# Side-chain replacements in a minibinder against a bacterial DUF4258 protein

A histidine at the start of a short helix marks the site studied here on a bacterial DUF4258 domain-containing protein. The site continues across neighboring strands bearing hydrophobic and basic side chains, and the binder is a 66-residue miniprotein with two helices. All structures and effects on binding are a computer model's estimates, and none has been measured.

Target sequence: MKTSPHFEYSVLKNHTEANHTEWIEAVLRNPVATEVQNDGRIKHWGYIAEVQRYMRVVTLEDRETVLTVFFDRNFGRRARRGTS

Starting binder: SPQDEADIRNFIRMLRLAAEFHRMMTARIRAAGESGGEKRRKLRALAIEHRLFVEDTLEGLREVLQ

Predicted complex (target, then binder):
């Protein structure tokens, strides 16, 4: 994966639970859902079994340059699944 | 909830760091010995990326608050 300067400074330096390169790459490789935004940014969602949460990875239009990463609680609710 | 609180703190930290990065890079670009045209181009690119990052992060924060 490629990273944007803001992602590198703001997310990687933040050292959050979502800051796992292997998880981010897995979501980009095999997302359970995607959404293309009007400005060309692309949302990718994937389930992270280790923490039982859906991760959202947003890339630029190249589908490679990661802009933001965080766990998306509302995606699970929108999918209307009873699993965690 | 404890999980919501942790998520909110993380989003706020992401926004604070993005603002810090933006200020730092703006000052760096302005201090460089490059032409005014080059500085304007770099400042525009920085502002666009900053806006995209902040928009994504705020969207995530608003969803937790809802």
């Amino acid at each position: 994966m490629k990273t944007s300067p803001h992602f590198e400074y703001s997310v990687l330096k933040n050292h959050t639970e979502a800051n796992h390169t292997e998880w981010i790459e897995a979501v980009l490789r095999n997302p359970v859902a995607t959404e293309v935004q009007n400005d060309g940014r692309i949302k990718h969602w994937g389930y992270i079994a280790e923490v039982q949460r859906y991760m959202r990875v947003v890339t630029l239009e190249d589908r490679e340059t990661v802009l933001t990463v965080f766990f998306d609680r509302n995606f699970g609710r929108r999918a209307r699944r009873g699993t965690s | 909830s404890p999980q919501d609180e942790a998520d909110i703190r993380n989003f706020i930290r992401m926004l604070r760091l993005a603002a810090e990065f933006h200020r730092m890079m703006t000052a760096r670009i302005r201090a460089a010995g490059e032409s005014g045209g080059e500085k304007r181009r770099k400042l525009r690119a920085l502002a666009i990326e900053h806006r995209l990052f902040v928009e994504d992060t705020l969207e995530g924060l608003r969803e937790v608050l809802q």

The histidine is target H6. Each variant is made from the running best and compared with it, beginning with the starting binder. Replacements are always in the binder.

## 1. H50->L

Binder H50, in helix 2, lies against target H6 and forms a hydrogen bond with it. With leucine here, predicted affinity is lower. L50 still touches H6 but cannot make the bond, and binder F53 loses contact with target L67. A purely nonpolar neighbor may suit the histidine poorly.

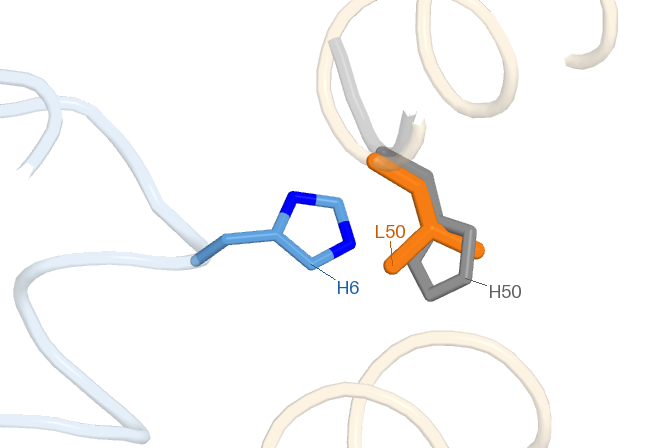
H50->L beside target H6, with the old side chain in gray, the new one in orange and target residues in blue. The close-ups each come from a single predicted structure, whose polar contacts are dashed; some don't hold up in repeat predictions, and the text doesn't count them.

## 2. L46->R

Binder L46, one turn earlier in helix 2, also rests against target H6. Arginine is predicted to impair binding. R46 only grazes H6, and the hydrogen bonds from binder E49 to the H6 side chain and from the binder A18 backbone to target S10 disappear. Leucine probably helps seat the histidine in a way the long, charged chain does not.

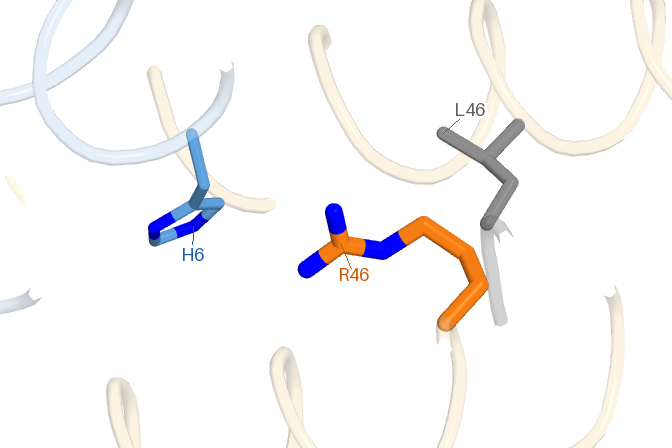
L46->R and target H6.

## 3. E20->Y

In helix 1, binder E20 touches target Y9 and is hydrogen-bonded to it. Predicted binding is weaker with tyrosine. Y20 keeps the contact without the bond, and a new salt bridge between binder D4 and target R77 does not compensate. The bulky ring may fit poorly beside Y9.

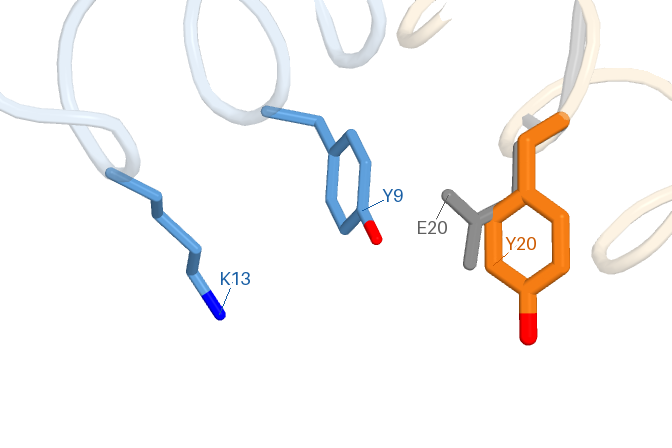
E20->Y with target Y9 and K13.

## 4. D56->S

Binder D56, in helix 2, faces the target's strands, forming a salt bridge with R41 and touching V58 and T68. Serine is predicted to improve binding, and this variant becomes the running best.

S56 hydrogen-bonds to R41 and stays against V58. Binder F53 now reaches target F7, and binder T57 gains a hydrogen bond to target T68. A small, neutral side chain plausibly lets the helix settle closer and avoids burying a charge beside valine.

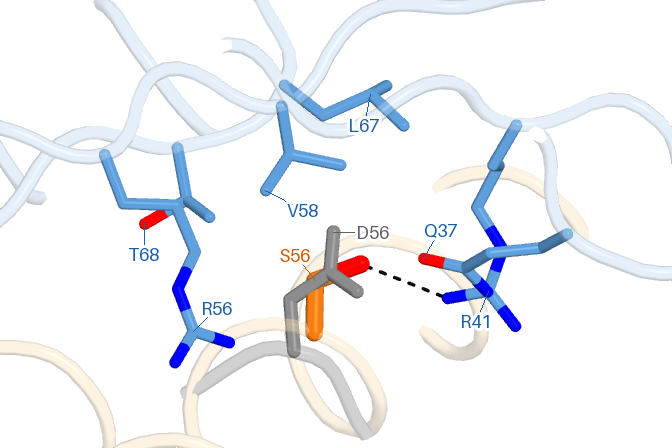
D56->S among target Q37, R41, R56, V58, L67 and T68.

## 5. E49->D

Binder E49, in helix 2, touches target S4, P5 and H6 and hydrogen-bonds to both the backbone and side chain of H6. With aspartate, predicted affinity is higher, and the replacement is carried forward.

D49 keeps both bonds and its contact with P5. Binder H22 now touches and hydrogen-bonds to H6, while binder H50 loses its bond to H6 and the binder L52 backbone loses its bond to target R41. A carboxylate suits the exposed backbone NH groups at the start of a helix, and the shorter chain may hold it there more firmly.

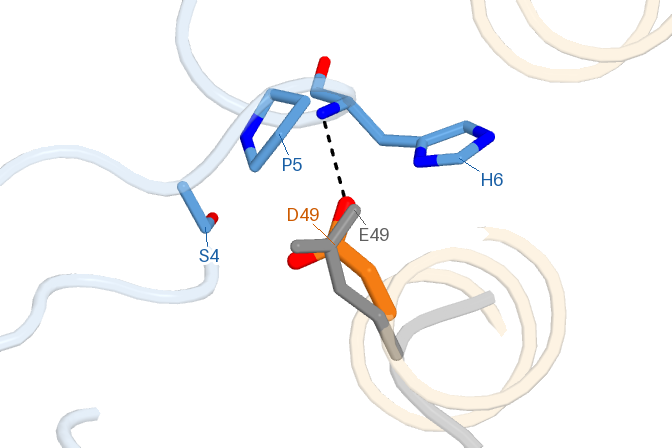
E49->D beside target S4, P5 and H6.

## 6. E63->F

Near the end of helix 2, binder E63 forms salt bridges with target K43 and R56 and a backbone hydrogen bond with target N74. Phenylalanine leaves predicted affinity about the same and is not kept. F63 lies against N74, while binder E59 takes over the pairing with R56, which may offset the lost charge.

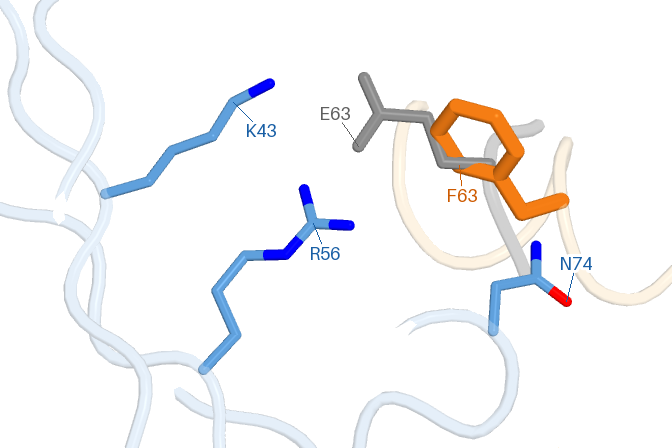
E63->F with target K43, R56 and N74.

## 7. D49->E and H50->F

Binder D49 touches target P5 and hydrogen-bonds to H6, which binder H50 also contacts. Together, the two replacements are predicted to impair binding. F50 stays against H6, but E49 retains only the P5 contact, and binder H22 no longer rests on H6. The lost hydrogen bonds are a likely cause, although the two replacements cannot be separated here.

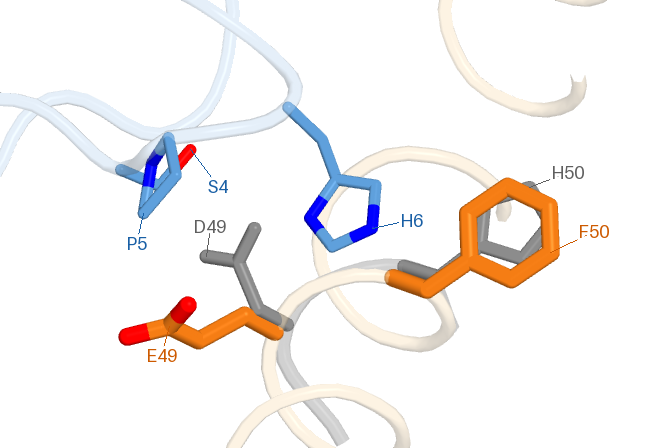
D49->E and H50->F with target S4, P5 and H6.

## 8. D49->H

Histidine replaces the binder aspartate that bonds to the backbone and side chain of target H6. Predicted affinity is much lower. H49 merely brushes target S4, and binder H22 also loses its hold on H6. The larger, mostly neutral ring apparently cannot stand in for a carboxylate at this helix end.

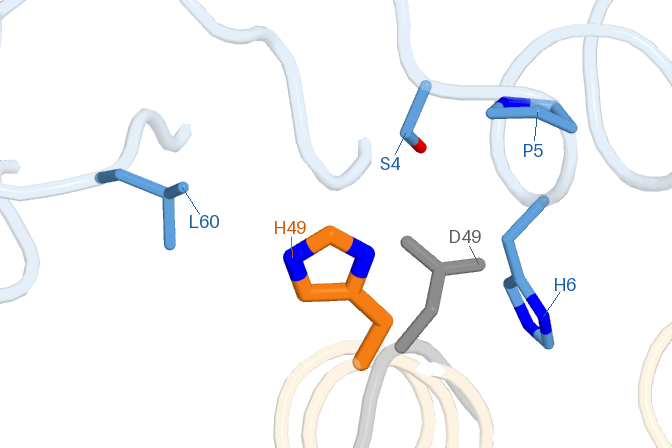
D49->H with target S4, P5, H6 and L60.

## 9. D49->T

Threonine, small and polar but uncharged, replaces binder D49 next to target P5 and H6. Predicted binding is far weaker. The model cannot place this variant reliably on the target, so its contacts are unknown. Loss of the carboxylate is a plausible cause.

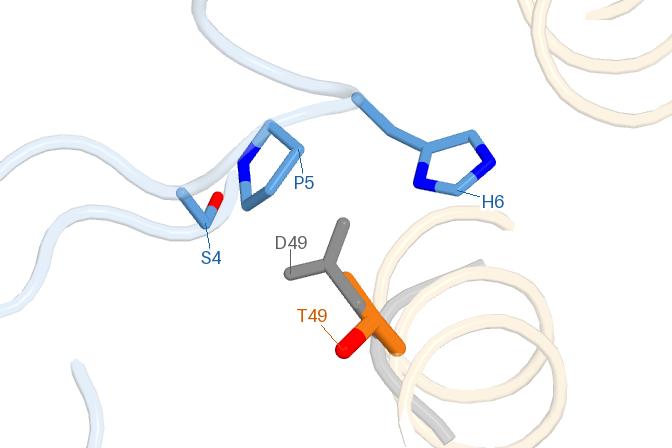
D49->T, laid onto the earlier design's pose, with target S4, P5 and H6.

## 10. H50->R

In the running best, binder H50 touches target H6 without a hydrogen bond. Arginine gives a higher predicted affinity and is carried forward. R50 also simply lies against H6, so the contacts do not explain the gain. Given the leucine and phenylalanine variants, this position may prefer a side chain with a polar end.

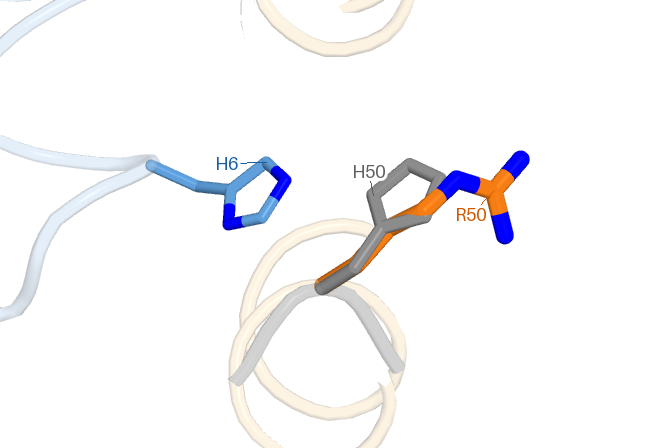
H50->R beside target H6.

## 11. I48->E

Binder I48, in helix 2, has no persistent contact with the target. Glutamate is predicted to impair binding. E48 makes no lasting contact either, but binder E59 shifts from target K43 to Q37 and R41, and binder F53 reaches target V11. The effect is presumably indirect, and these changes do not clearly account for it.

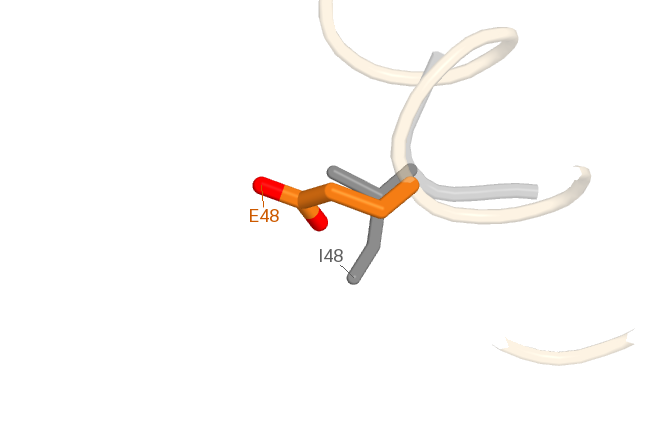
I48->E, with no target residue close enough to be drawn.

## 12. E55->K and V64->L

Both positions are in helix 2. Binder E55 forms a salt bridge with target R41 but lies near the like-charged D39, and binder V64 grazes target N74. Predicted binding is essentially unchanged, and the pair is not kept.

K55 pairs with D39 but now sits beside the positive R41, apparently trading one attraction and repulsion for another. L64 makes only glancing contact with target R73, N74 and R77.

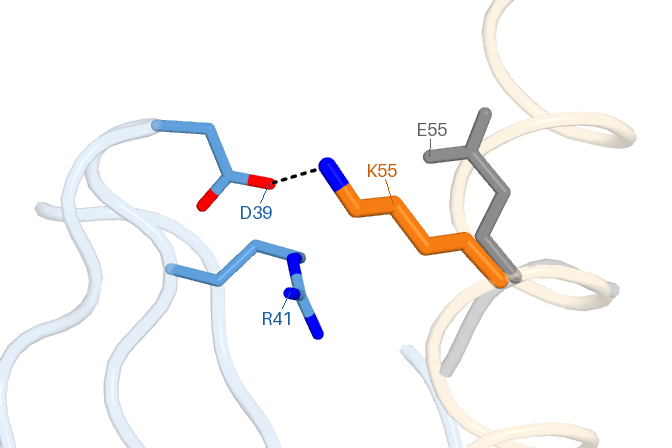
E55->K with target D39 and R41.

## 13. D49->T

Threonine is tried again, now with binder R50 present and binder D49 hydrogen-bonded to target S4 as well as to the backbone and side chain of H6. This replacement is predicted to impair binding severely. T49 keeps a bond to the H6 side chain but loses those to S4 and the H6 backbone, along with the P5 contact. A hydroxyl seems unable to bridge these groups as the carboxylate does.

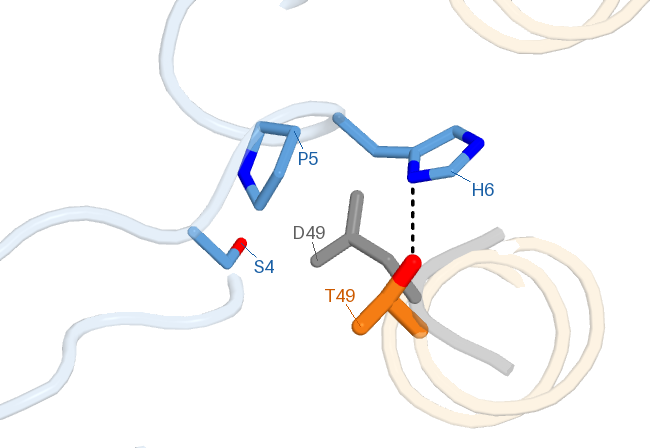
D49->T with target S4, P5 and H6.

## 14. E20->A

Binder E20 is hydrogen-bonded to target Y9. Shortening it to alanine makes little difference to predicted affinity, and the running best stands. A20 has no lasting target contact, so the bond appears dispensable. The tyrosine result in variant 3 therefore probably reflects the added ring more than the missing bond.

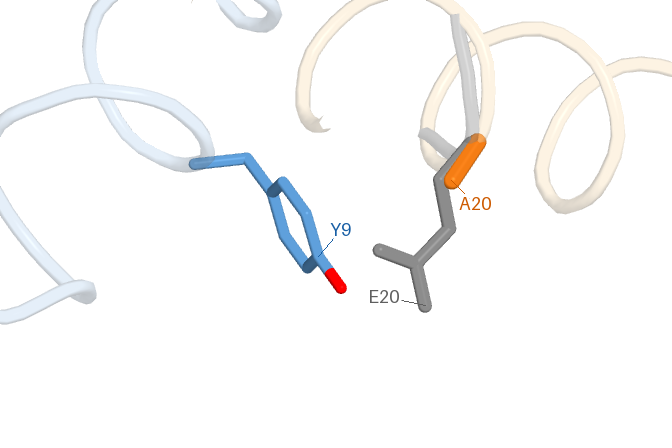
E20->A and target Y9.

## 15. F11->L

Binder F11, in helix 1, rests against target F70. With leucine, predicted affinity is about the same, and the replacement is not kept. L11 preserves the contact, suggesting that a hydrophobic side chain is sufficient and an aromatic ring is optional.

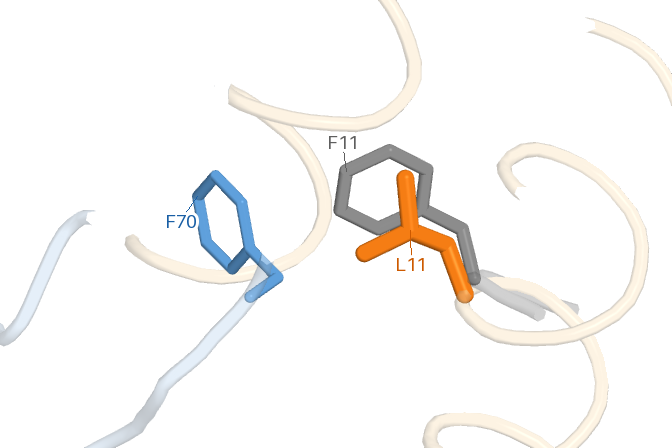
F11->L against target F70.

## 16. M25->Q and V64->L

Binder M25, in helix 1, has no persistent target contact, and binder V64 only skims target N74. Predicted binding is stronger with this pair, and both replacements enter the running best.

Q25 stays out of contact, whereas L64 now lies against target R73. Binder D4 also comes against R73, and binder F53 reaches target V11. Leucine's extra reach may help, but it brought no net gain alongside E55->K, and neither replacement is tested alone.

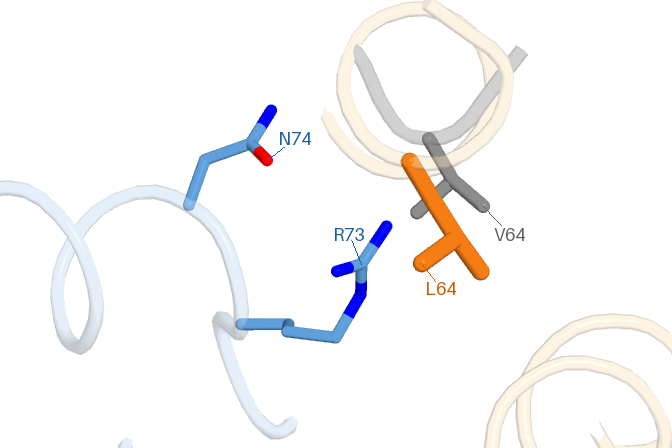
V64->L with target R73 and N74.

## 17. E63->N

Binder E63 now forms a salt bridge with target R56 and a backbone hydrogen bond with N74, and lies near the like-charged D72. Asparagine lowers predicted affinity. N63 nevertheless hydrogen-bonds to D72 and N74, and binder E59 picks up R56. Since phenylalanine removed the charge without a penalty in an earlier background, the lost salt bridge is not a sufficient explanation, and the cause remains unclear.

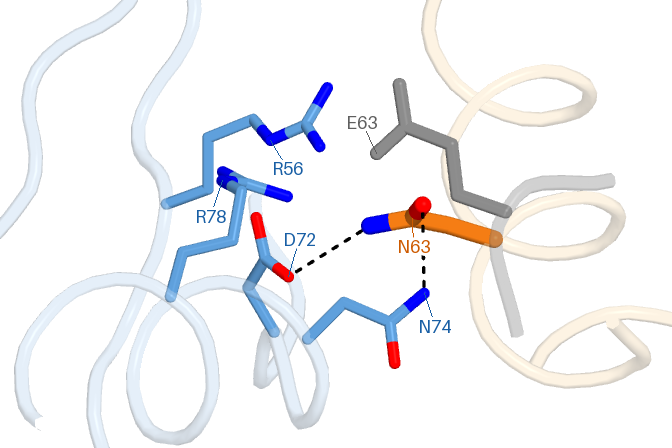
E63->N among target R56, D72, N74 and R78.

## 18. F11->K and M24->K

In helix 1, binder F11 lies against target F70, and binder M24 against target Y9. With lysine at both, predicted affinity is far lower. K11 still contacts F70, while K24 hardly reaches Y9. Placing charges on these aromatic surfaces, near several basic target residues, is probably costly, though each replacement's share is unknown.

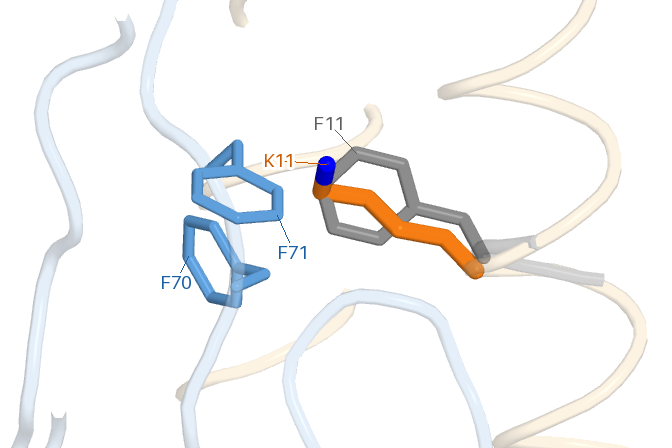
F11->K with target F70 and F71.

## 19. S56->W

Binder S56 hydrogen-bonds to target R41 and touches V58. Tryptophan makes predicted binding much weaker. W56 spreads over target Q37, R41 and V58 and gains a backbone hydrogen bond with target R56, but the bond to R41 is lost. Contacts also shift in helix 1, where binder Q3 leaves target R53. The ring probably pushes the binder out of its preferred seat despite touching more residues.

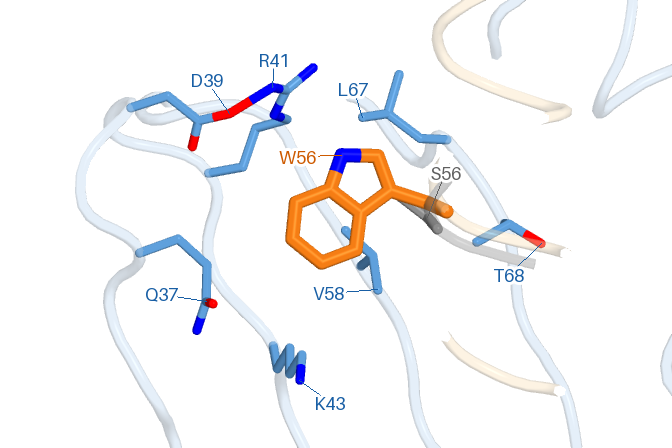
S56->W among target Q37, D39, R41, K43, V58, L67 and T68.

## The resulting design and what the predictions favor

The overall best is variant 16, which carries M25->Q, E49->D, H50->R, D56->S and V64->L. Its predicted binding is far stronger than that of the starting binder, and its interface is modelled with confidence.

Final binder: SPQDEADIRNFIRMLRLAAEFHRMQTARIRAAGESGGEKRRKLRALAIDRRLFVESTLEGLRELLQ

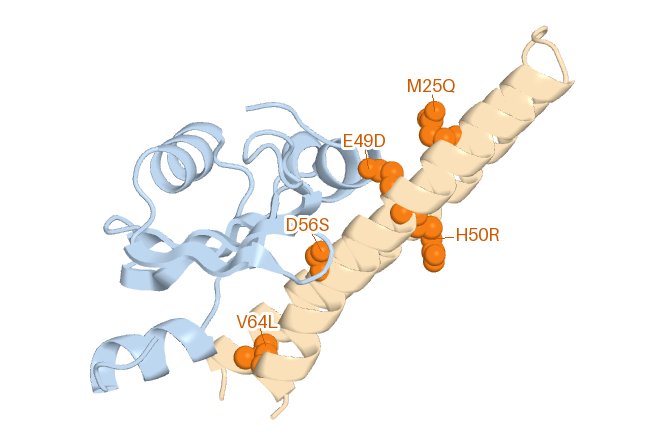
The final complex, with the target in pale blue, the binder in pale orange and the side chains that differ from the start as orange spheres.

Above all, the predictions favor a short carboxylate at binder position 49, bonded to the backbone and side chain of target H6. Around that histidine, they prefer leucine to arginine at binder position 46 and arginine at 50, with binder F21, H22 and F53 completing the enclosure. At binder position 56, facing target R41 and V58, they favor a small, neutral hydrogen-bonding side chain.

Hydrophobic contacts carry much of the remaining modelled interface. Binder position 11 accepts phenylalanine or leucine against target F70, and binder M24 covers target Y9. Binder L17 and F53, neither of which is varied, lie along the target's first helix. Leucine at 64 is favored only in combination with glutamine at 25. The polar contacts of binder E20, E55 and E63 appear more negotiable, although the choice of substitute still matters.

The predictions argue against histidine or threonine at binder position 49, tryptophan at 56, and lysines at 11 and 24 together. They also disfavor, less strongly, leucine at 50, tyrosine at 20, glutamate at 48 and asparagine at 63.